# Nanobody design against UPF0102 protein Q428_03345

The target was UPF0102 protein Q428_03345 from Clostridia: MLSRNEVGKFGEKLACDFLIKNGYTILERNFRTRHGEIDIIAKDSDFIAFVEVKTRRSIKFGHPREAVDYFKQTKIKNIAIVYLSRAKLKNLNLRFDVVDIILDNDDKTKSITIIKNAF

The starting nanobody, numbered sequentially along its chain, was: DVQLQASGGGSVQAGGSLRLSCVASQNFSRFVGLGWYRQVPGSQRERVALIYDDKAYYAGSVEGRFTISRDNAKNSIYLQMNNLKPEDSAVYYCRADGIIDYWGQGTQVTVSS

Folding the sequences together gives this model.
């Protein structure tokens, strides 16, 4: 069974592989600012997608899919502004996506879902 | 400002092999991904193989038969195509991925039964 850090690192790796297989170009990973961190910045068609990776174990009964809370959404949007400013990118189509990963109790992948335009 | 030049296409019988080459005018290390695509007339281009972060990704239809590789010293990527099938007939394009994508000119591969 993976540690908490190992689960997070494993989830990000799974997300990158899955995004690539689904036609995304990974531009940056773990882009960090004073406002926090964006897990993945990618290109999907003509969109720049700022991607939050959510990894969780499928444990017992009643574990619903969790939305990205308002505070986290605001942080991600602020970090995206910094990224775009540094890259001198203008007139881009922006998108905020979520990759939701569910692992089983043996830490094997149960499902991966890309939620485009999650917020 | 980046030029990609693909070569190595040709005609071959089913079961045969071909090796495609793509040479860049600039250092490949500045791109996040390097890949091969193919297109049959009337269809969209499909990705066949990609190198990202030193890992290779393949379309299911070619996995086990095609191998993508890179040679940084020669600024080149290659596609080794083995056990070719008539459905592999297409124009093959190399591409360098980034915020802006750069495409090579196509090279025709024709596989006869």
């Amino acid at each position: 069974m993976l540690s908490r850090n190992e689960v997070g690192k494993f989830g990000e790796k799974l997300a990158c592989d899955f995004l690539i297989k689904n036609g995304y170009t990974i531009l940056e990973r773990n882009f960090r600012t004073r406002h926090g961190e964006i897990d993945i910045i990618a290109k999907d068609s003509d969109f720049i997608a700022f991607v939050e990776v959510k990894t969780r174990r499928s444990i017992k009964f009643g574990h619903p899919r969790e939305a990205v809370d308002y505070f986290k959404q605001t942080k991600i949007k602020n970090i995206a502004i910094v990224y775009l400013s540094r890259a001198k990118l203008k007139n881009l189509n922006l998108r905020f996506d979520v990759v939701d990963i569910i692992l089983d109790n043996d830490d094997k992948t149960k499902s991966i879902t890309i939620i485009k335009n999650a917020f | 400002d980046v030029q990609l030049q693909a070569s190595g296409g040709g005609s071959v019988q089913a079961g045969g092999s071909l090796r495609l080459s793509c040479v860049a005018s600039q250092n490949f290390s500045r791109f996040v991904g390097l890949g091969w695509y193919r297109q049959v007339p009337g269809s969209q281009r499909e990705r066949v193989a990609l190198i990202y972060d030193d890992k290779a990704y393949y379309a299911g239809s070619v996995e086990g038969r095609f191998t993508i590789s890179r040679d940084n010293a020669k600024n080149s990527i290659y596609l080794q195509m083995n056990n070719l099938k008539p459905e592999d007939s297409a124009v093959y394009y190399c591409r360098a991925d980034g915020i802006i994508d750069y495409w090579g000119q196509g090279t025709q591969v024709t596989v006869s039964s």

All structures and binding effects described here were computed, and only experiments could confirm them.

Design 1. Val32→Ser + Asp97→Gln + Ile99→Asp + Asp101→Trp gave a large predicted loss against the starting nanobody, the first reference. No reliable binding pose emerged. In the reference, Ile99 of CDR3 lay against target Leu27 and Leu89, and Asp101 formed a salt bridge with target Lys43. Putting a charge beside those leucines while removing one beside the lysine was probably costly.

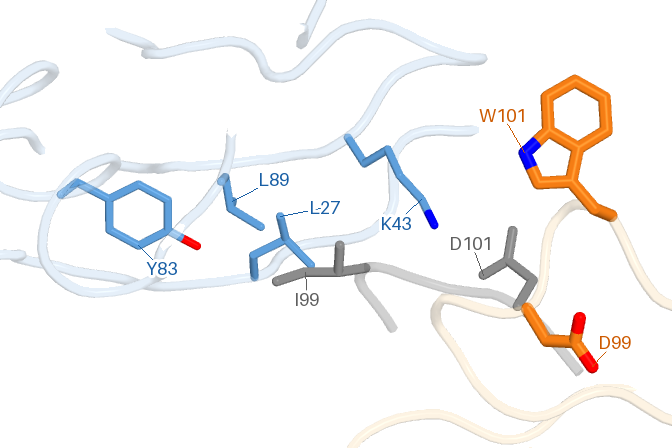
Asp101→Trp and Ile99→Asp overlaid on the reference pose near target Leu27, Lys43 and Leu89, with old side chains gray, new ones orange and target residues blue. Here and below, any dashes link polar atoms that lie close in one sampled model; the description keeps to bonds found in a majority of the models.

Design 2. With Asp53→Asn + Tyr57→His + Ile99→Ala + Asp101→Glu, the modelled interface deteriorated sharply, and the nanobody could not be placed with confidence. In CDR2, Asp53 had paired with target Arg29, while Tyr57 had hydrogen-bonded to target Asp17 and covered Ile20 and Lys21 on the same helix. Asparagine lacks the charge and histidine the reach, and alanine offers little hydrophobic surface.

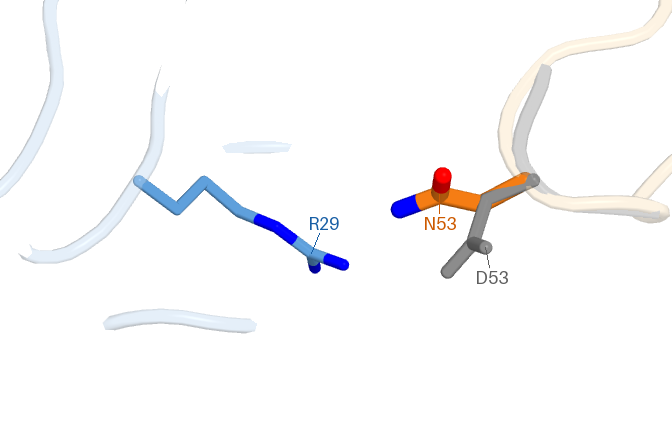
Asp53→Asn superimposed on the reference pose beside target Arg29.

Design 3. Leu50→Met + Tyr57→Gly + Gly98→Arg + Ile100→Glu ranked far worse, with no dependable model of the complex. Glycine stripped away the Tyr57 ring. The backbone of Gly98 in CDR3 had hydrogen-bonded to target Lys43, so an arginine there risked both crowding and repulsion. The nanobody's Leu50 and Ile100 had only grazed the target.

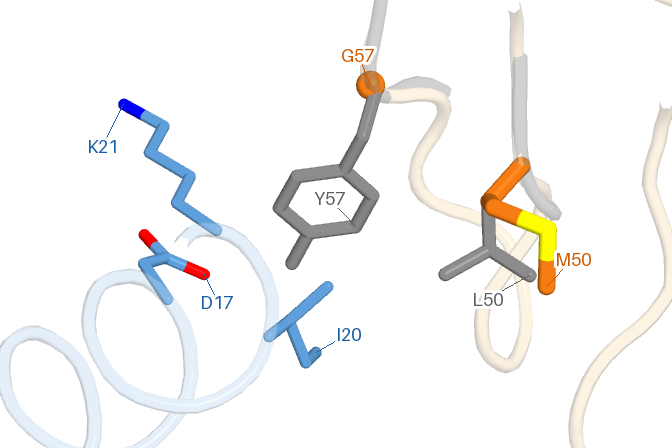
Tyr57→Gly and Leu50→Met on the reference pose, with target Asp17, Ile20 and Lys21.

Design 4. Predicted affinity was much lower for Leu50→Ile + Asp53→Ala + Tyr57→Ile + Gly98→Tyr. The binding mode was unresolved. Alanine could not pair with target Arg29, isoleucine had no hydroxyl for target Asp17, and tyrosine added bulk where the CDR3 backbone had approached the target. Any of these could have contributed.

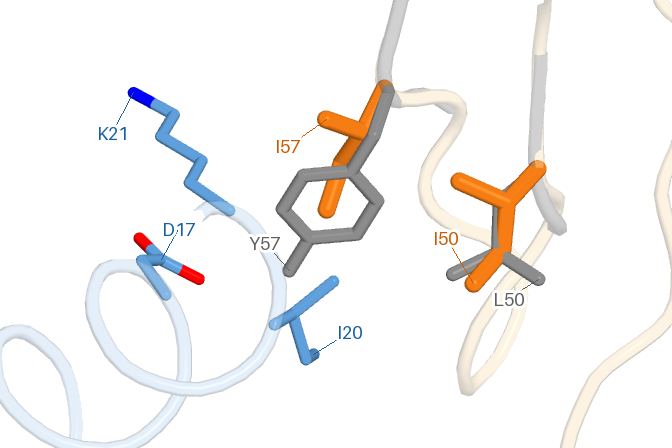
Tyr57→Ile and Leu50→Ile overlaid on the reference pose by target Asp17, Ile20 and Lys21.

Design 5. A large predicted loss followed Val32→Ala + Tyr52→Phe + Tyr57→Phe + Arg95→Pro. Again no pose was convincing. Phenylalanine kept the ring with which Tyr52 of CDR2 had met target Ile20 and Ile26, but at position 57 it could not hydrogen-bond to target Asp17. Arg95 had made little contact, though proline may have distorted the base of CDR3.

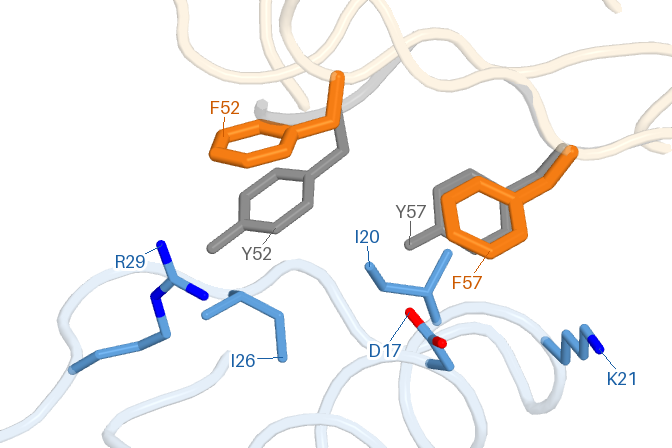
Tyr52→Phe and Tyr57→Phe on the reference pose, with target Asp17, Ile20 and Ile26.

Design 6. Val32→Ile + Asp97→Ser + Gly98→Val + Asp101→Asn also ranked far worse and yielded no trustworthy pose. The nanobody's Val32 and Asp97 had been marginal contacts. More plausibly, branched valine disturbed the backbone at position 98, while neutral Asn101 gave up the salt bridge to target Lys43.

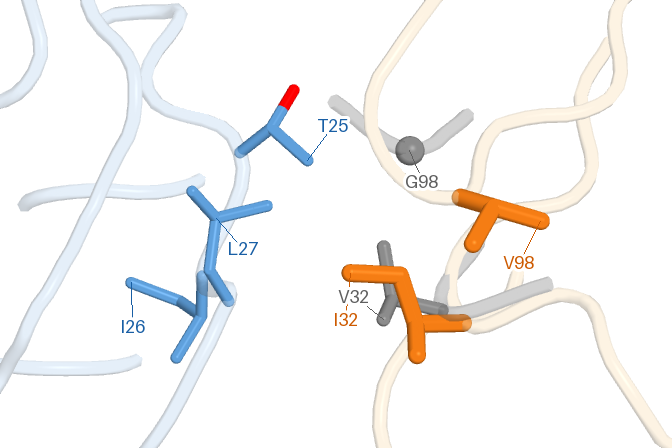
Gly98→Val and Val32→Ile superimposed on the reference pose near target Thr25, Ile26 and Leu27.

Design 7. With Val32→Ala + Asp53→Glu + Gly98→Ser + Ile99→Leu, the modelled interface improved, and this design became the reference. Glu53 kept the salt bridge to target Arg29, and positions 98 and 99 kept their backbone hydrogen bonds to target Lys43. Leu99 reached target Ile48 as well as Leu27 and Leu89, perhaps fitting that hydrophobic patch better. Ala32 in CDR1 lost its slight contact. The nanobody's Arg95 gained a hydrogen bond to target Thr25, although it now lay near the like charge of Lys43.

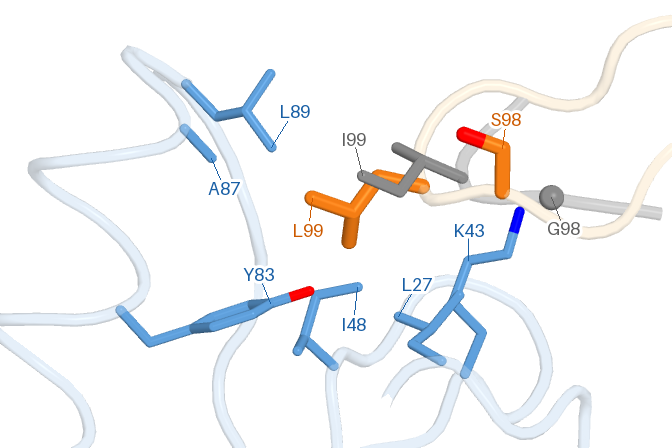
Ile99→Leu and Gly98→Ser among target Leu27, Lys43, Ile48 and Leu89.

Design 8. Tyr52→Trp + Glu53→Lys + Tyr57→Met + Arg95→Gln brought a large predicted loss against the new reference. The complex could not be modelled reliably. Lys53 would have faced target Arg29 with the same charge, and Met57 could not replace the hydrogen bond to target Asp17. The bond from Arg95 to target Thr25 was also at risk.

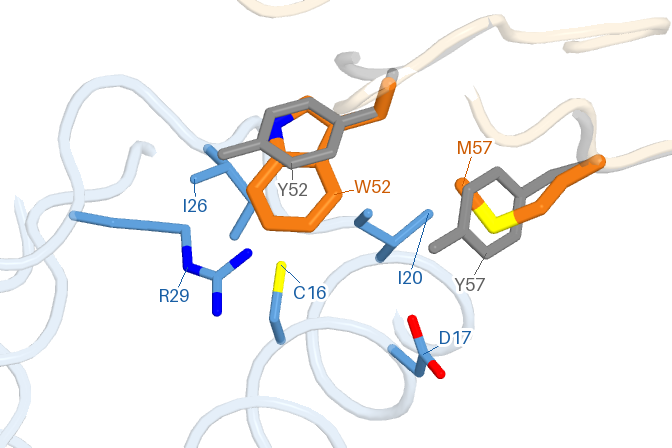
Tyr52→Trp and Tyr57→Met on the reference pose, with target Cys16, Asp17, Ile20 and Ile26.

Design 9. Predicted affinity was about unchanged by Gly33→Gln + Lys55→Thr + Asp97→Ser + Ile100→Tyr, so the reference stood. In CDR2, Thr55 lost the salt bridge that lysine had made with target Asp17. However, Gln33 in CDR1 newly rested on target Thr25, Ser97 hydrogen-bonded to target Lys43, and Leu50 settled against target Ile20. Tyr100 stayed peripheral. The gains may have offset the loss.

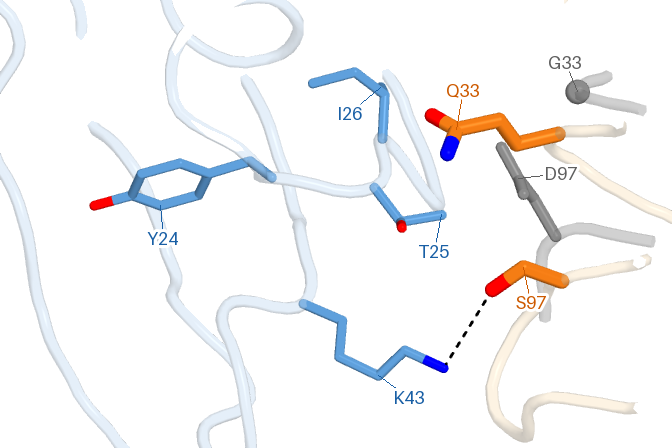
Asp97→Ser and Gly33→Gln beside target Thr25 and Lys43.

Design 10. Tyr52→Gln + Lys55→His + Arg95→Ser + Asp101→Gln ranked worse. Gln52 lay against target Thr25 and Ile26 and bonded to the backbone of the latter, but left Cys16 and Ile20. The salt bridges to target Asp17 and Lys43 disappeared, as did the backbone bond from Ser98. Target Thr25 exchanged Arg95 for the nanobody's Arg47 and Asp97 as hydrogen-bond partners, which apparently did not compensate.

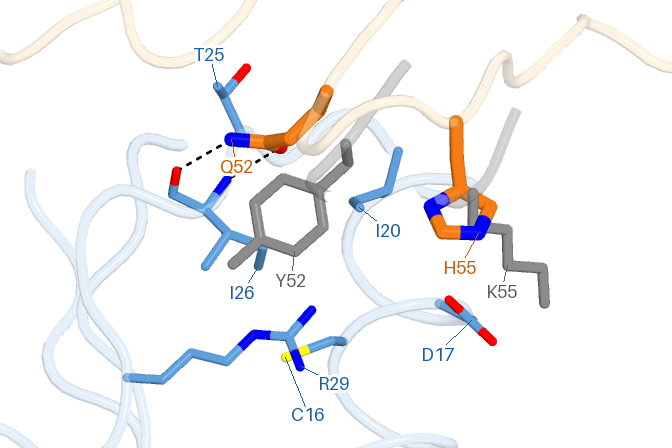
Tyr52→Gln and Lys55→His with target Asp17, Ile20, Thr25 and Ile26.

Design 11. The modelled interface deteriorated greatly with Leu50→Ile + Tyr52→Phe + Lys55→Met + Asp97→Ser. Phe52 remained on target Ile20 and Ile26, trading Cys16 for Arg29, while Ile50 stayed marginal and Ser97 bonded to target Lys43. Uncharged Met55 could not pair with target Asp17. Design 9 had lost that bridge without a net penalty, so these contacts did not fully explain the result.

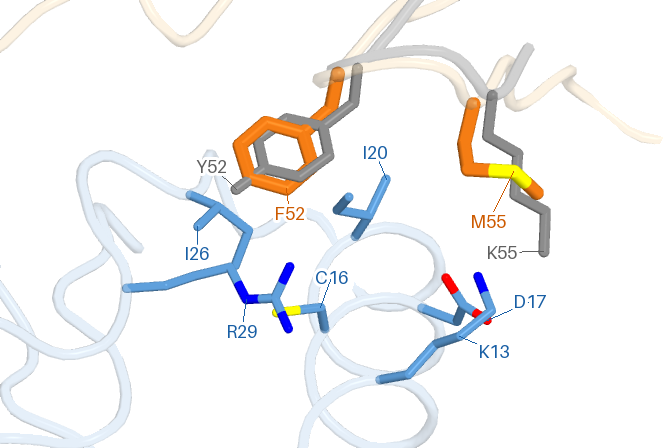
Tyr52→Phe and Lys55→Met near target Lys13, Asp17, Ile20 and Arg29.

Design 12. For Glu53→Ala + Ser98→Trp + Leu99→Ser + Ile100→Leu, predicted affinity was far lower, and no credible pose remained. The mutations removed the partner of target Arg29, enlarged position 98, and left a small polar side chain to cover target Leu27, Ile48 and Leu89. Their separate costs could not be distinguished.

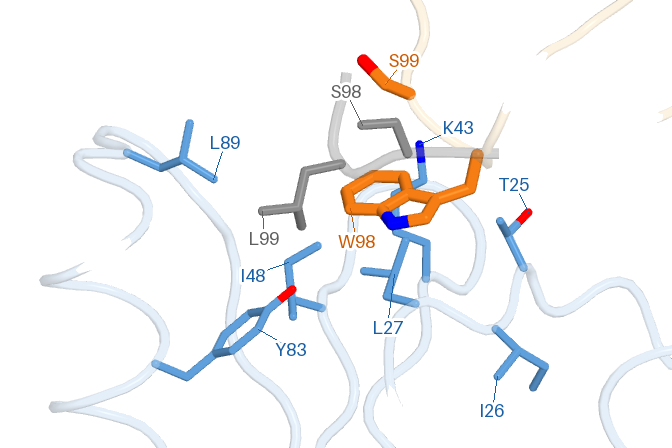
Ser98→Trp and Leu99→Ser overlaid on the reference pose by target Leu27, Lys43, Ile48 and Leu89.

Design 13. Phe28→Leu + Lys55→Asn + Asp97→Ser + Ile100→Arg produced a large predicted loss. Position 28 in CDR1 stayed clear of the target, and Ser97 again bonded to target Lys43. Asn55 lost the bridge to target Asp17. Arg100 brought a positive charge to the fringe of Lys43, which may have been unfavorable, although the contact was faint.

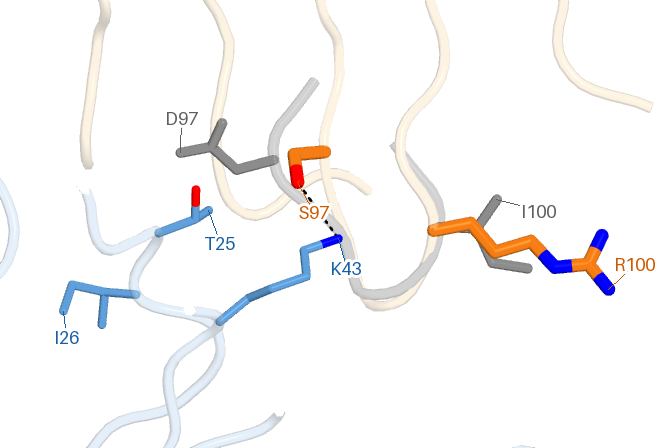
Asp97→Ser and Ile100→Arg with target Thr25, Ile26 and Lys43.

Design 14. Tyr57→Phe + Asp97→Ser + Ser98→Leu + Ile100→Asp ranked far worse, leaving the nanobody's position uncertain. Ser97 had been tolerated in design 9. Likelier causes were the missing hydroxyl at position 57, which had bonded to target Asp17, and the larger side chain at position 98.

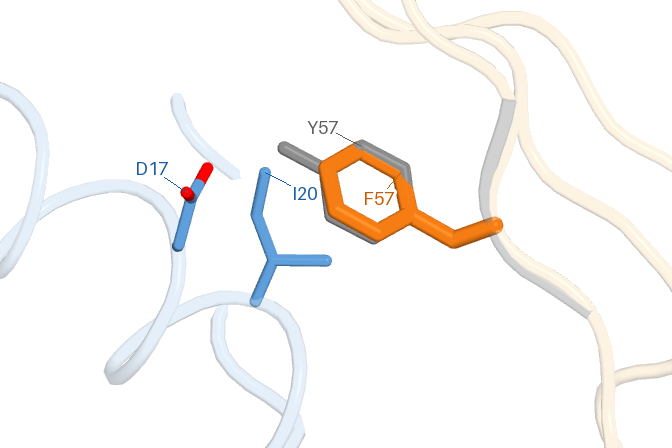
Tyr57→Phe on the reference pose beside target Asp17 and Ile20.

Design 15. Another large predicted loss came with Tyr52→Met + Arg95→Tyr + Asp97→Asn + Ser98→Gln. No well-defined complex was obtained. Flexible methionine replaced the ring that had covered target Cys16, Ile20 and Ile26. The other mutations altered the CDR3 segment facing target Thr25 and Lys43, where Gln98 may have been too large.

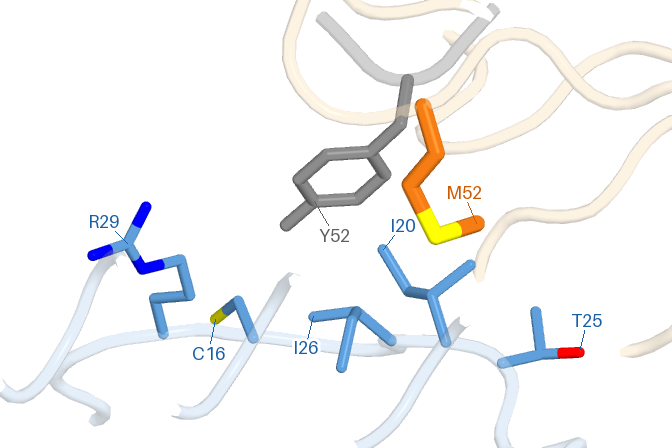
Tyr52→Met near target Cys16, Ile20 and Ile26.

Design 16. Phe28→Leu + Ser29→Asp + Gly33→Gln + Ile100→Phe gave a predicted gain and became the reference. Leu28 and Asp29 made no lasting target contact, and Phe100 only skirted target Lys43. As in design 9, Gln33 lay on target Thr25 and Leu50 on target Ile20, but here Lys55 was retained. The nanobody's Asp97 took over the hydrogen bond to Thr25 from Arg95 and the salt bridge to Lys43 from Asp101. This rearrangement may have helped, though no mutation was isolated.

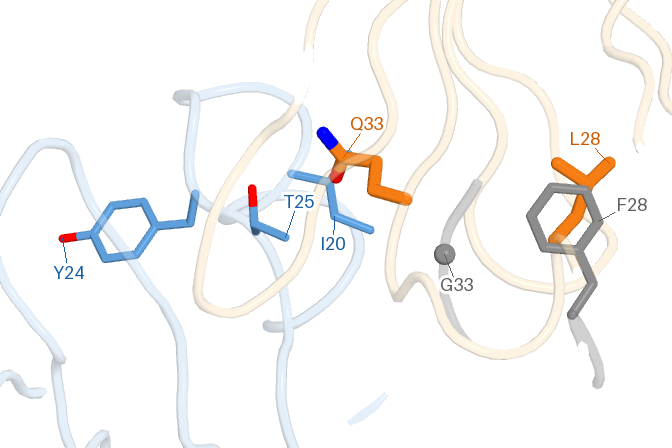
Gly33→Gln and Phe28→Leu with target Ile20, Tyr24 and Thr25.

Design 17. With Tyr52→Trp + Tyr57→Phe + Phe100→His + Asp101→His, the modelled interface deteriorated markedly. Trp52 spread onto target Cys16 and Arg29, and Phe57 still covered the helix, but the hydrogen bond to target Asp17 was gone. Leu50 left target Ile20, Asp97 lost its bond to target Thr25, and both histidines were peripheral. Broader aromatic contact seemed a poor substitute for these interactions.

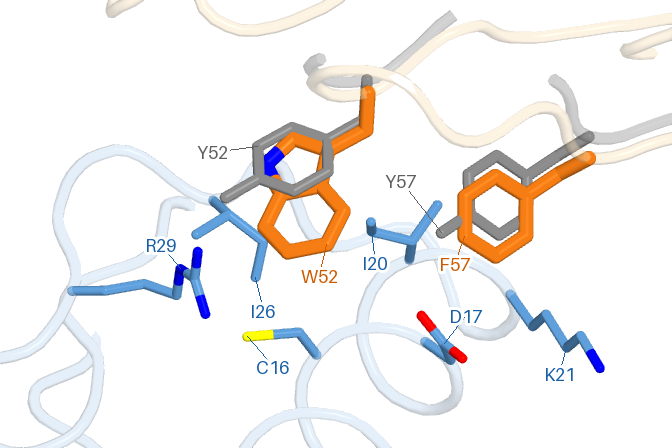
Tyr52→Trp and Tyr57→Phe against target Cys16, Asp17, Ile20 and Arg29.

Design 18. Predicted affinity was lower after Gln33→Thr + Leu50→Ile + Lys55→Asn + Leu99→Val. Ile50 preserved the contact with target Ile20, but Thr33 scarcely reached target Thr25, and Asn55 lost target Asp17. Val99 kept its backbone bond and met target Leu27 and Leu89 instead of Ile48 and Leu89. The shorter side chains probably reached their partners less well.

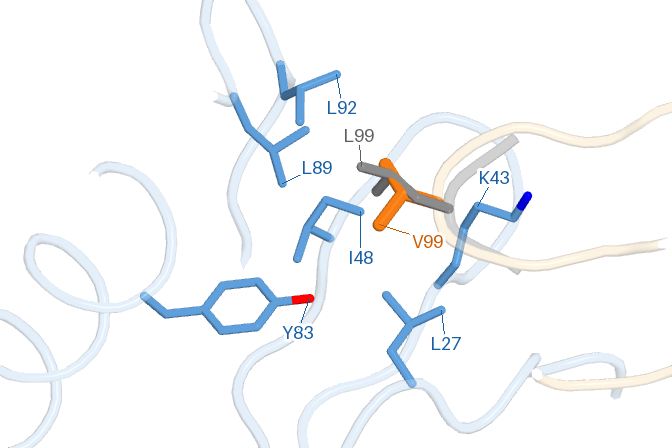
Leu99→Val among target Leu27, Lys43, Ile48 and Leu89.

Design 19. Asp29→Ser + Gln33→Asp + Asp97→Ser + Ser98→Gly ranked about level with the reference and was not carried forward. Ser29 stayed off the target, and Asp33 only brushed target Tyr24 and Thr25. Ser97 kept the hydrogen bond to Thr25, and Gly98 the backbone bond to target Lys43. The nanobody's Asp101 resumed the salt bridge to Lys43, suggesting that either aspartate could serve.

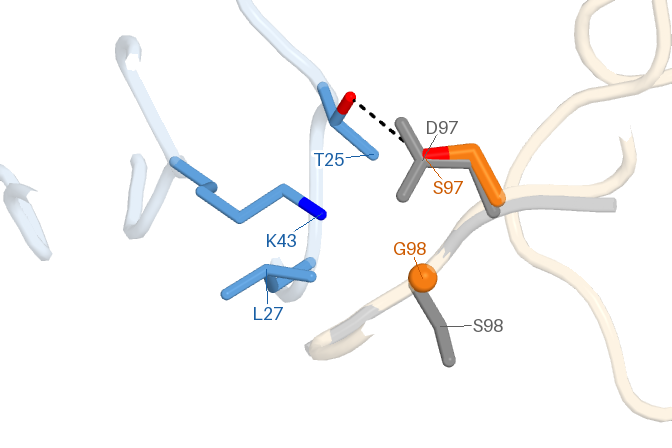
Asp97→Ser and Ser98→Gly beside target Thr25, Leu27 and Lys43.

Design 16 was the best overall, combining its own mutations with those of design 7. It ranked far better than the starting nanobody, with a moderately confident predicted interface. Its sequence was: DVQLQASGGGSVQAGGSLRLSCVASQNLDRFAQLGWYRQVPGSQRERVALIYEDKAYYAGSVEGRFTISRDNAKNSIYLQMNNLKPEDSAVYYCRADSLFDYWGQGTQVTVSS

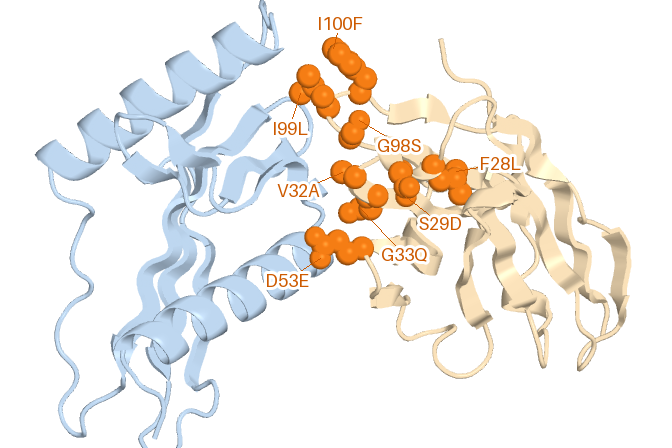
The final complex, with the target pale blue, the nanobody pale orange and side chains differing from the start as orange spheres.

Because mutations always came in groups, preferences at single positions remain inferences. In CDR2, the predictions favor Tyr52 over target Ile20 and Ile26, an acid at position 53 for target Arg29, and Tyr57 and Lys55 for target Asp17. Every design that replaced either tyrosine or removed that acid ranked worse, whereas the loss of Lys55 was once absorbed. Leu50 and framework Arg47 complete the contact with the side chain and backbone of target Ile20.

In CDR3, the predictions favor glycine or serine at position 98 and leucine at 99, whose backbones bond to target Lys43 while the leucine covers target Ile48 and Leu89. They also favor an aspartate at 97 or 101 paired with Lys43. Gln33 in CDR1 adds contact with target Thr25 but appears dispensable. The changes to avoid are larger side chains at 98, small or polar ones at 99, neutral or positive ones at 53, and loss of the Tyr57 hydroxyl.